Researcher: The target is a Tubby C-terminal domain-containing protein from Kurthia: MQAYYYEIPAHLQHTEKEAIICDEQQVGTIQRVYSNGLKKVIDRMFDQKYFVQIDTKIEGFAPVTCKKIQRKGKIYYDAIEEGQPLYRIAYIGWKELIPDLMISNKKEQMTLEMNREDWSPFLYDEKTIARWRADYIEEKDTFRITFEMLEDSPFQNPALFLAIAQAALFIGA

The starting minibinder is: NPETKEEYRARMSAFYAEEFKDTLRALKNNGGSDEDYKKVYEFFKKNFGDYLDFDKLIDEVFN

Modelled complex:
Amino acid sequence: MQAYYYEIPAHLQHTEKEAIICDEQQVGTIQRVYSNGLKKVIDRMFDQKYFVQIDTKIEGFAPVTCKKIQRKGKIYYDAIEEGQPLYRIAYIGWKELIPDLMISNKKEQMTLEMNREDWSPFLYDEKTIARWRADYIEEKDTFRITFEMLEDSPFQNPALFLAIAQAALFIGA
Amino acid sequence: NPETKEEYRARMSAFYAEEFKDTLRALKNNGGSDEDYKKVYEFFKKNFGDYLDFDKLIDEVFN
Repeated sequence: MQAYYYEIPAHLQHTEKEAIICDEQQVGTIQRVYSNGLKKVIDRMFDQKYFVQIDTKIEGFAPVTCKKIQRKGKIYYDAIEEGQPLYRIAYIGWKELIPDLMISNKKEQMTLEMNREDWSPFLYDEKTIARWRADYIEEKDTFRITFEMLEDSPFQNPALFLAIAQAALFIGA
Repeated sequence: NPETKEEYRARMSAFYAEEFKDTLRALKNNGGSDEDYKKVYEFFKKNFGDYLDFDKLIDEVFN
């Protein structure tokens, strides 16, 4: 098991890099980004999250960008990891009040079961391979994130899990 | 390589056109109101109107 930690302000306009900590050392960053300044102005003008993306980088792994899809359909996000086929993230259920997300590419698939009050597990072949949780710190208007890699799977990049989960939390379904 | 005034204008027109269309697509996909569309149109017209053929671009998004 490897555990990763970060804090990220809840404020929509915060676009600074936030350190990701593993074993008390900074091992990467997570950041809200825009591909250009005009998109940032437009999101601000409408008080919306149309164009914000999540960039995550962990040392020793490819960087991952997760972005919302602006076309109708079941697919909510694309995730881009260099050297891998495009990941499609789709909503697959809501009967338990919390949406389940299917994360798939040409090779493999996993599920994220979002939970607002506890751990959100990533499932591969019906096993919990990783889990993520966000705890809101009201005094700081900040989320504290804990993430754990649990079991081996074809999904080895911690940045992929963090980018997708952070996009789901911040941007929404 | 140095860019001519004509090349610069063409590049900026293409950039603002794509941004306008991306914004229209965002509104279309998220249930934007008539008021939202008017706000987008007025913003782009005021700031970039000299670069844009609005009728053409609107047609490209909705037709």

Modeller: All the complexes are computed models, so the binding outcomes are predictions rather than measurements.

Researcher: The first step changes the binder's L to F at position 27, K to Y at position 28 and N to A at position 29. What happens?

Modeller: Together they are predicted to boost binding, giving the new parent sequence. F27 keeps leucine's contacts with target F46 and Y50. Y28 rests against target K72 and G73, where lysine only grazed K72. A29 gives up target R71 and a hydrogen bond to the Q70 backbone, but nestles against Q70, G73 and I75. Better packing may explain the gain, though no single mutation can be credited.

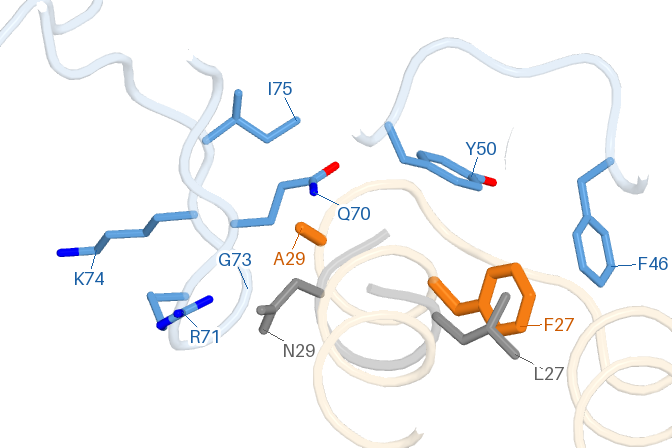
Mutations at positions 27 and 29, old side chains gray and new orange, with target F46, Y50, Q70 and I75 in blue. Only one of the repeated predictions is pictured each time, with dashes for its possible hydrogen bonds; some don't hold up in repeat predictions, and the text doesn't count them.

Researcher: What about D to A at position 22, in the binder's first helix?

Modeller: That is predicted to diminish binding sharply. D22 forms a salt bridge with target K39 and touches F51. Alanine may be too small to fill this spot, but the variant has no reliable bound model to inspect.

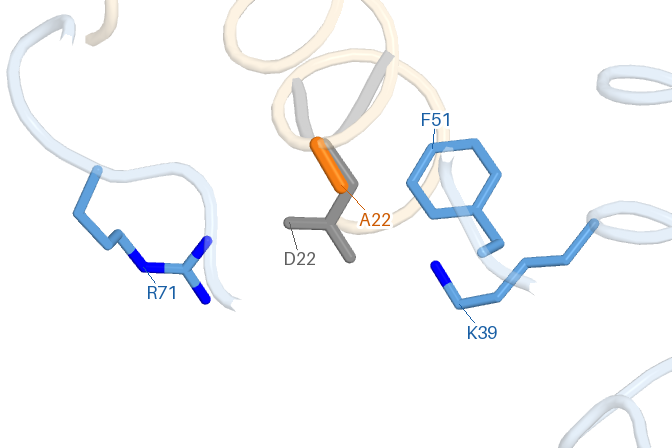
D to A at position 22, overlaid on the parent pose near target K39 and F51.

Researcher: And F to Y at position 27, F to T at position 44 and F to W at position 48?

Modeller: Predicted binding falls steeply, with no dependable placement of the binder. These phenylalanines cover target F46, Y50, L38 and I42, so changing their size and polarity together may disrupt a broad hydrophobic fit.

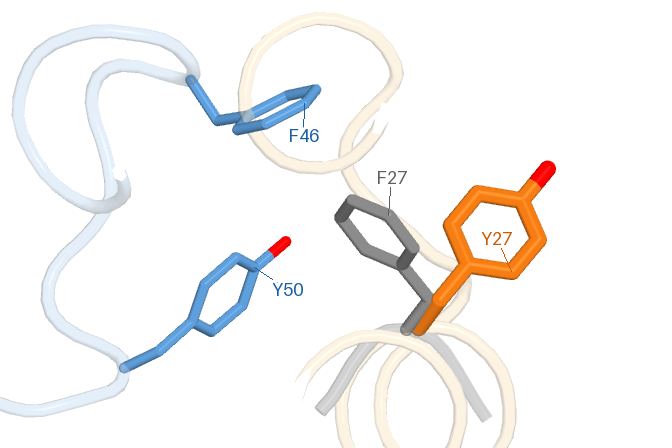
F to Y at position 27, overlaid on the parent pose near target F46 and Y50.

Researcher: How does E to L at position 19 fare?

Modeller: It is predicted to diminish binding. Glutamate makes a hydrogen bond to target N36 and a salt bridge with target K39. Leucine adds contact with target I42 and F51 but forms neither bond, and binder D22 loses its salt bridge too. The added packing apparently cannot compensate.

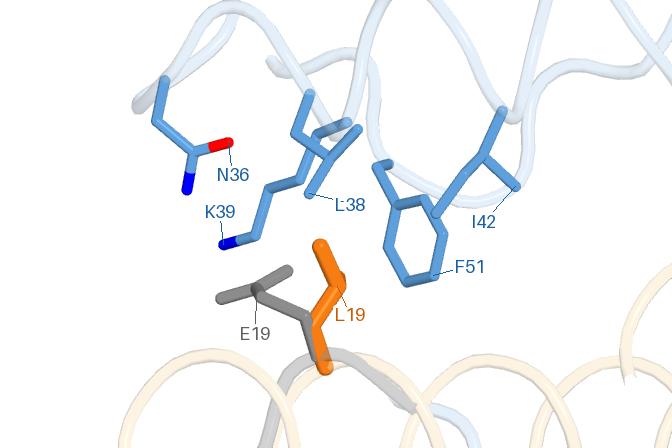
E to L at position 19, with target N36, K39, I42 and F51.

Researcher: What does N to K at position 30 do?

Modeller: Binding is predicted to diminish greatly. N30 lies against target Y50 and hydrogen-bonds to Q70. A longer, positive side chain may suit this lysine-rich region poorly, although its contacts are uncertain.

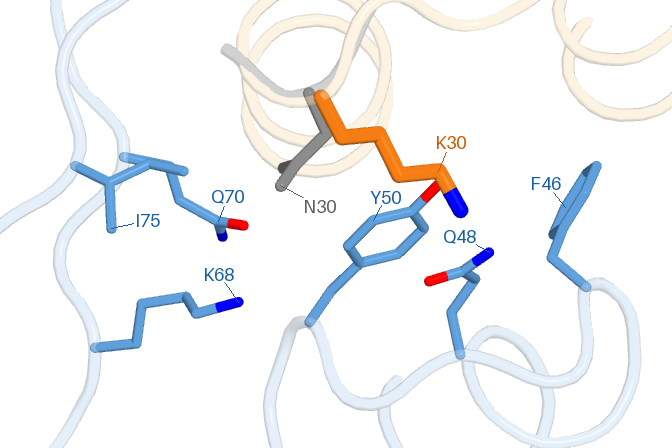
N to K at position 30, overlaid on the parent pose near target Y50, K68 and Q70.

Researcher: And R to E at position 25?

Modeller: This mutation is predicted to boost binding and joins the parent sequence. Arginine put a positive charge near target R71. Glutamate instead packs against R71 and hydrogen-bonds to the target's K72 backbone, probably turning repulsion into attraction.

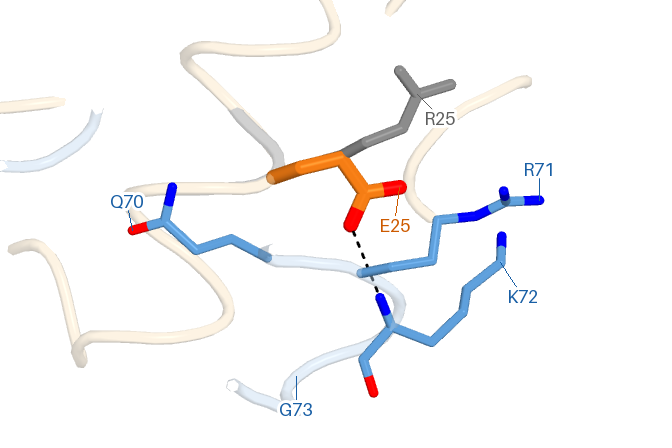
R to E at position 25, with target R71 and K72.

Researcher: What comes of A to N at position 29?

Modeller: Restoring asparagine is predicted to diminish binding, so A29 stays. Contacts with target Q70, G73 and I75 persist, and hydrogen bonds to the G73 and K74 backbone appear. The contacts alone don't explain the loss; stripping water from the amide may cost more than those bonds repay.

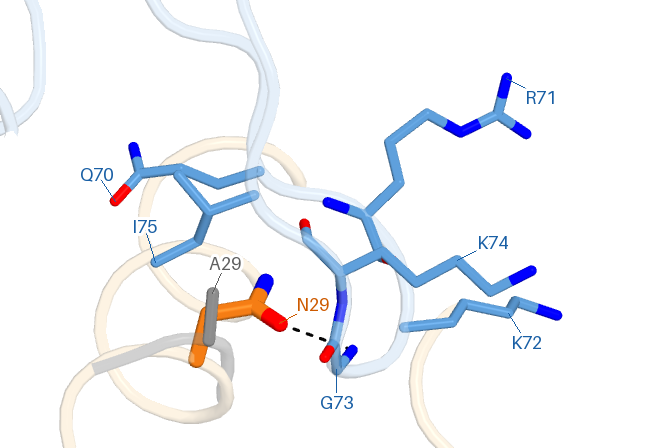
A to N at position 29, with target Q70, G73, K74 and I75.

Researcher: Take E to W at position 19, N to L at position 30 and K to W at binder position 39.

Modeller: They are predicted to diminish binding severely, and no trustworthy complex emerges. The original residues hydrogen-bond to target N36, Q70 and the M45 backbone, respectively. Lost polar bonds or added bulk could be responsible.

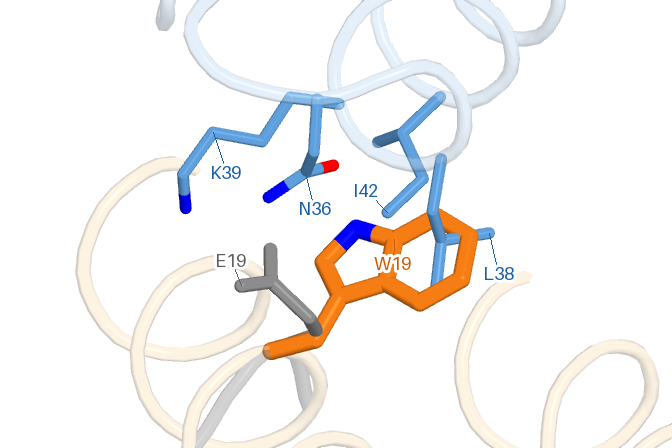
E to W at position 19, overlaid on the parent pose near target N36 and K39.

Researcher: How about A to S at position 26, Y to L at position 28 and A to N at position 29?

Modeller: Much weaker binding is predicted. S26 gains a hydrogen bond to target Q70 but loses F51. L28 lets go of the target's K72 and G73 loop, and N29 retains only target I75. The binder's grip here seems to loosen.

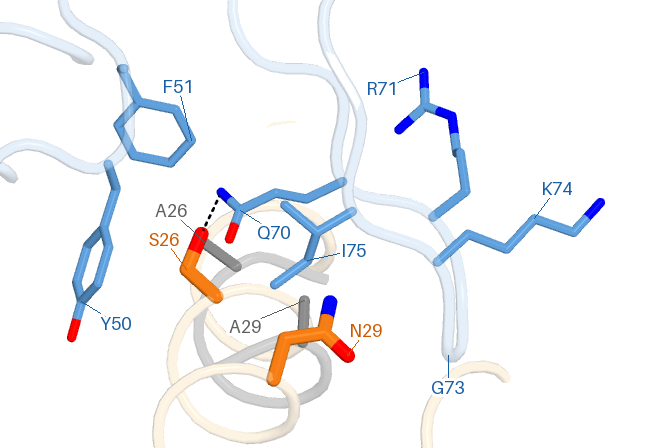
A to S at position 26 and A to N at position 29, with target Y50, F51, Q70 and I75.

Researcher: In the second helix, what about F to Y at position 44?

Modeller: Predicted binding is essentially unchanged, and the parent sequence keeps F44. Tyrosine holds target L38 but loses I42, which binder F43 picks up, perhaps compensating.

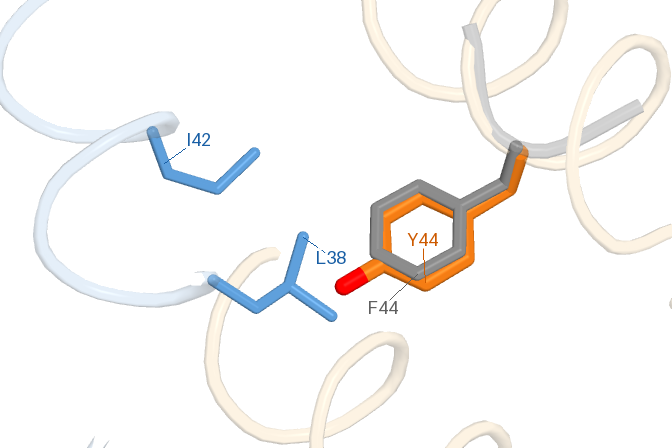
F to Y at position 44, with target L38 and I42.

Researcher: And D to L at position 22?

Modeller: Binding is predicted to hold about level, and D22 is retained. Leucine loses the salt bridge to target K39 but still touches F51. Given alanine's result, reaching F51 may matter more here than charge.

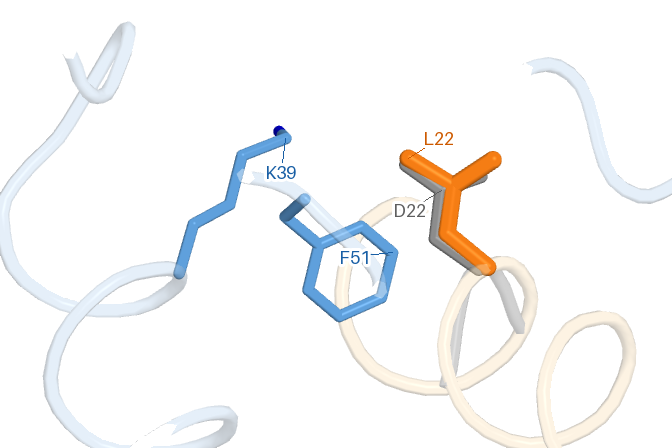
D to L at position 22, with target K39 and F51.

Researcher: The next step combines E to Y at position 19, E to K at position 25 and D to E at position 36.

Modeller: It is predicted to diminish binding greatly, leaving the binder's placement unclear. E19's salt bridge is removed, and K25 probably revives the repulsion with target R71. Any effect at position 36, where aspartate touches target F46, cannot be separated out.

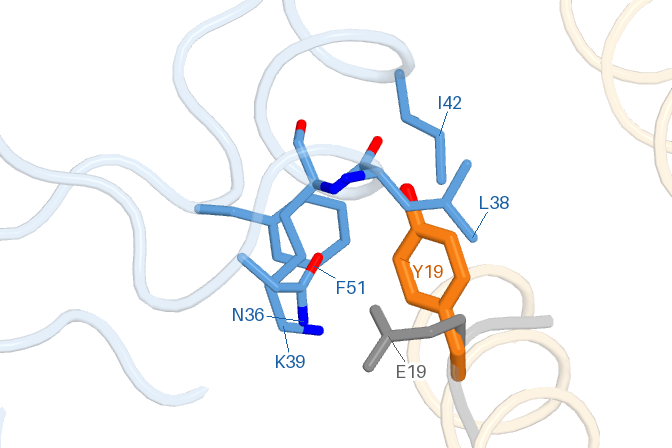
E to Y at position 19, overlaid on the parent pose near target N36, K39 and F51.

Researcher: What of E to V at position 19, A to H at position 26 and A to V at position 29?

Modeller: Expected binding drops sharply. H26 adds hydrogen bonds to target Q70 and the Y50 backbone, and V29 keeps alanine's partners. However, both salt bridges to target K39 vanish, binder Y28 loses target K72, and binder N30 loses target Y50. The larger residues may be displacing their neighbours.

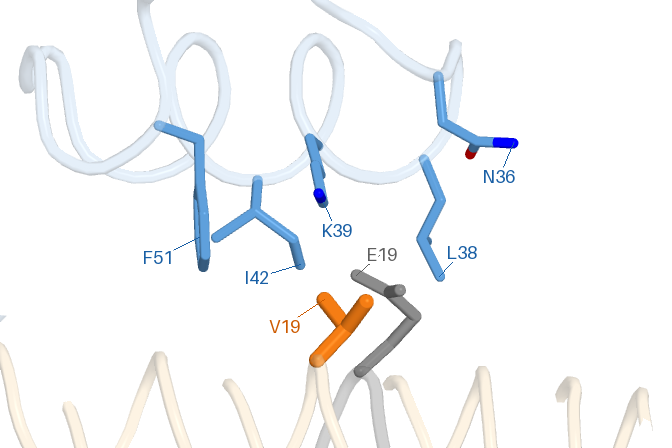
E to V at position 19, with target N36, L38 and K39.

Researcher: And F to S at position 15, N to F at position 30 and F to M at position 48?

Modeller: This set is predicted to diminish binding substantially. S15 loses target N36, while F30 reaches target K68 and I75 but forfeits the Q70 hydrogen bond. M48 still meets target L38, though binder Y16 no longer does. The losses seem to outweigh the new packing.

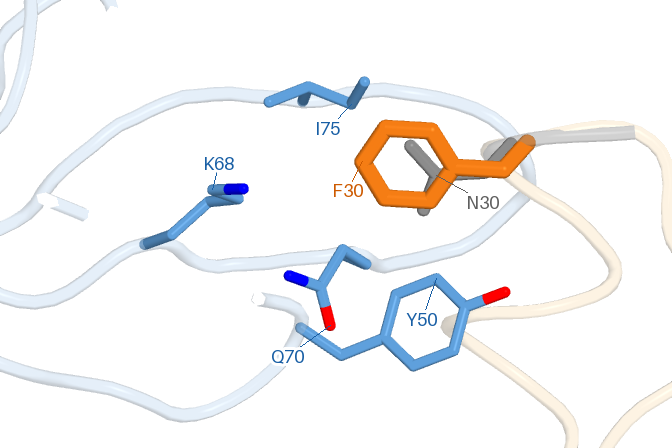
N to F at position 30, with target Y50, K68, Q70 and I75.

Researcher: Consider E to Q at position 19, T to Y at position 23 and A to F at position 26.

Modeller: The prediction is far weaker binding, without a credible bound arrangement. T23 only brushes target I42 and F51, and A26 sits against Y50 and F51. Aromatic rings may overcrowd that space, while glutamine removes E19's charge.

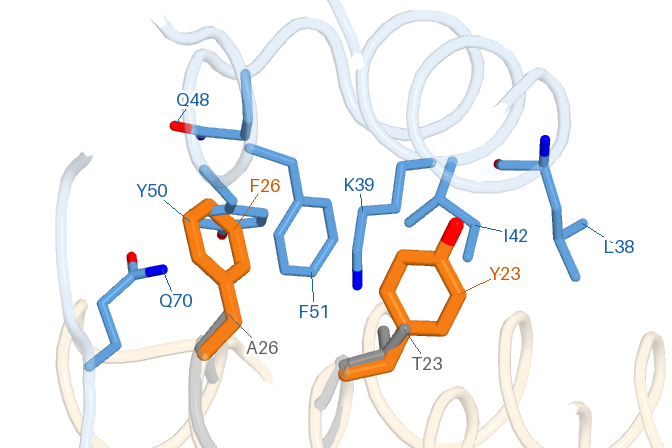
T to Y at position 23 and A to F at position 26, overlaid on the parent pose near target I42, Y50 and F51.

Researcher: What follows from F to N at position 15, Y to E at position 16 and E to D at position 25?

Modeller: They are predicted to diminish binding heavily, and the new contacts are unresolved. The rings covering target N36 and L38 are gone, and the shorter aspartate may not reach the target's K72 backbone.

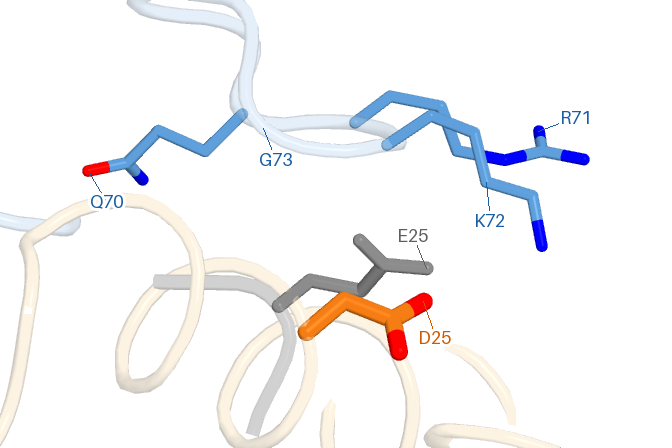
E to D at position 25, overlaid on the parent pose near target R71 and K72.

Researcher: And K to M at binder position 39?

Modeller: Little change in binding is predicted, so lysine stays. Methionine keeps the packing against target M45 and F46 without the hydrogen bond to the M45 backbone, suggesting that bond is dispensable.

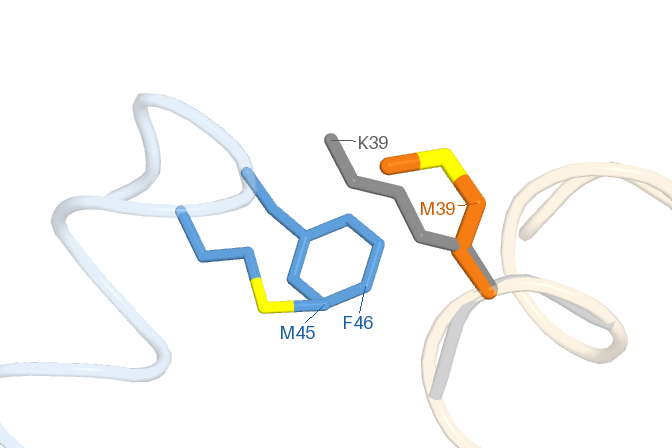
K to M at position 39, with target M45 and F46.

Researcher: How about E to Y at position 19, E to K at position 25 and F to L at position 27?

Modeller: Computed binding is greatly diminished, with no reliable complex. Losing the glutamates facing target K39 and R71 is a plausible cause, though leucine also offers target F46 and Y50 less surface.

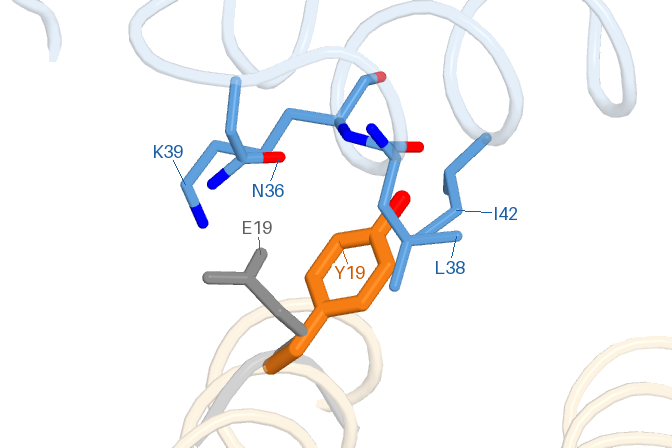
E to Y at position 19, overlaid on the parent pose near target N36, L38 and K39.

Researcher: And D to W at position 22, F to R at position 27 and V to M at position 40?

Modeller: This step is predicted to diminish binding severely and leaves the docking uncertain. Arginine would bring charge to where F27 meets target F46 and Y50, while W22 and M40 might crowd target F51 and F46, respectively.

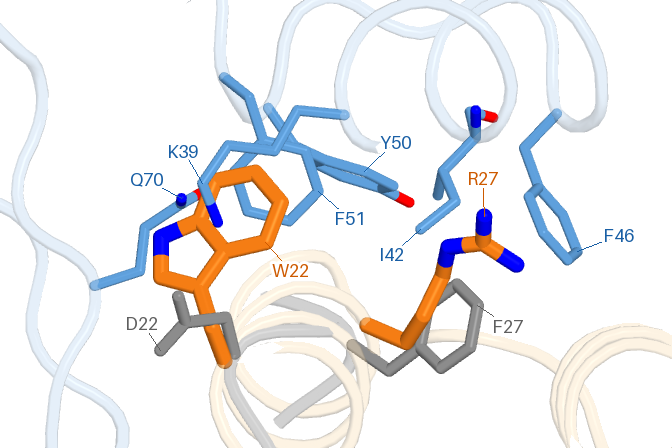
D to W at position 22 and F to R at position 27, overlaid on the parent pose near target F46, Y50 and F51.

Researcher: Which design comes out best overall?

Modeller: The one carrying F27, Y28, A29 and E25, predicted to bind far better than the start: NPETKEEYRARMSAFYAEEFKDTLEAFYANGGSDEDYKKVYEFFKKNFGDYLDFDKLIDEVFN

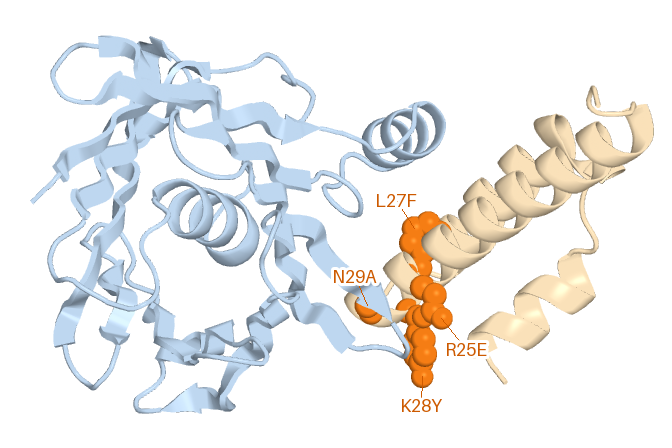
The final complex, with the target pale blue, the binder pale orange and side chains that differ from the start as orange spheres.

Researcher: What does this target want from a binder?

Modeller: The predictions favor hydrophobic cover for target L38, I42, M45, F46 and Y50, supplied by binder Y16, F27, V40, F43, F44 and F48. Along the first helix, they favor glutamates at 19 and 25 facing target K39 and R71, and N30 bonding to target Q70. Alanine suits position 29, while support for a small residue at 26 and an aromatic at 28 comes only from combined mutations.

Binder position 22 accepts aspartate or leucine, 39 lysine or methionine, and 44 phenylalanine or tyrosine. The predictions argue against positive charge at 25 or 30, alanine at 22, and trading E19's polar bonds for extra packing. Added hydrogen bonds alone do not ensure better predicted binding.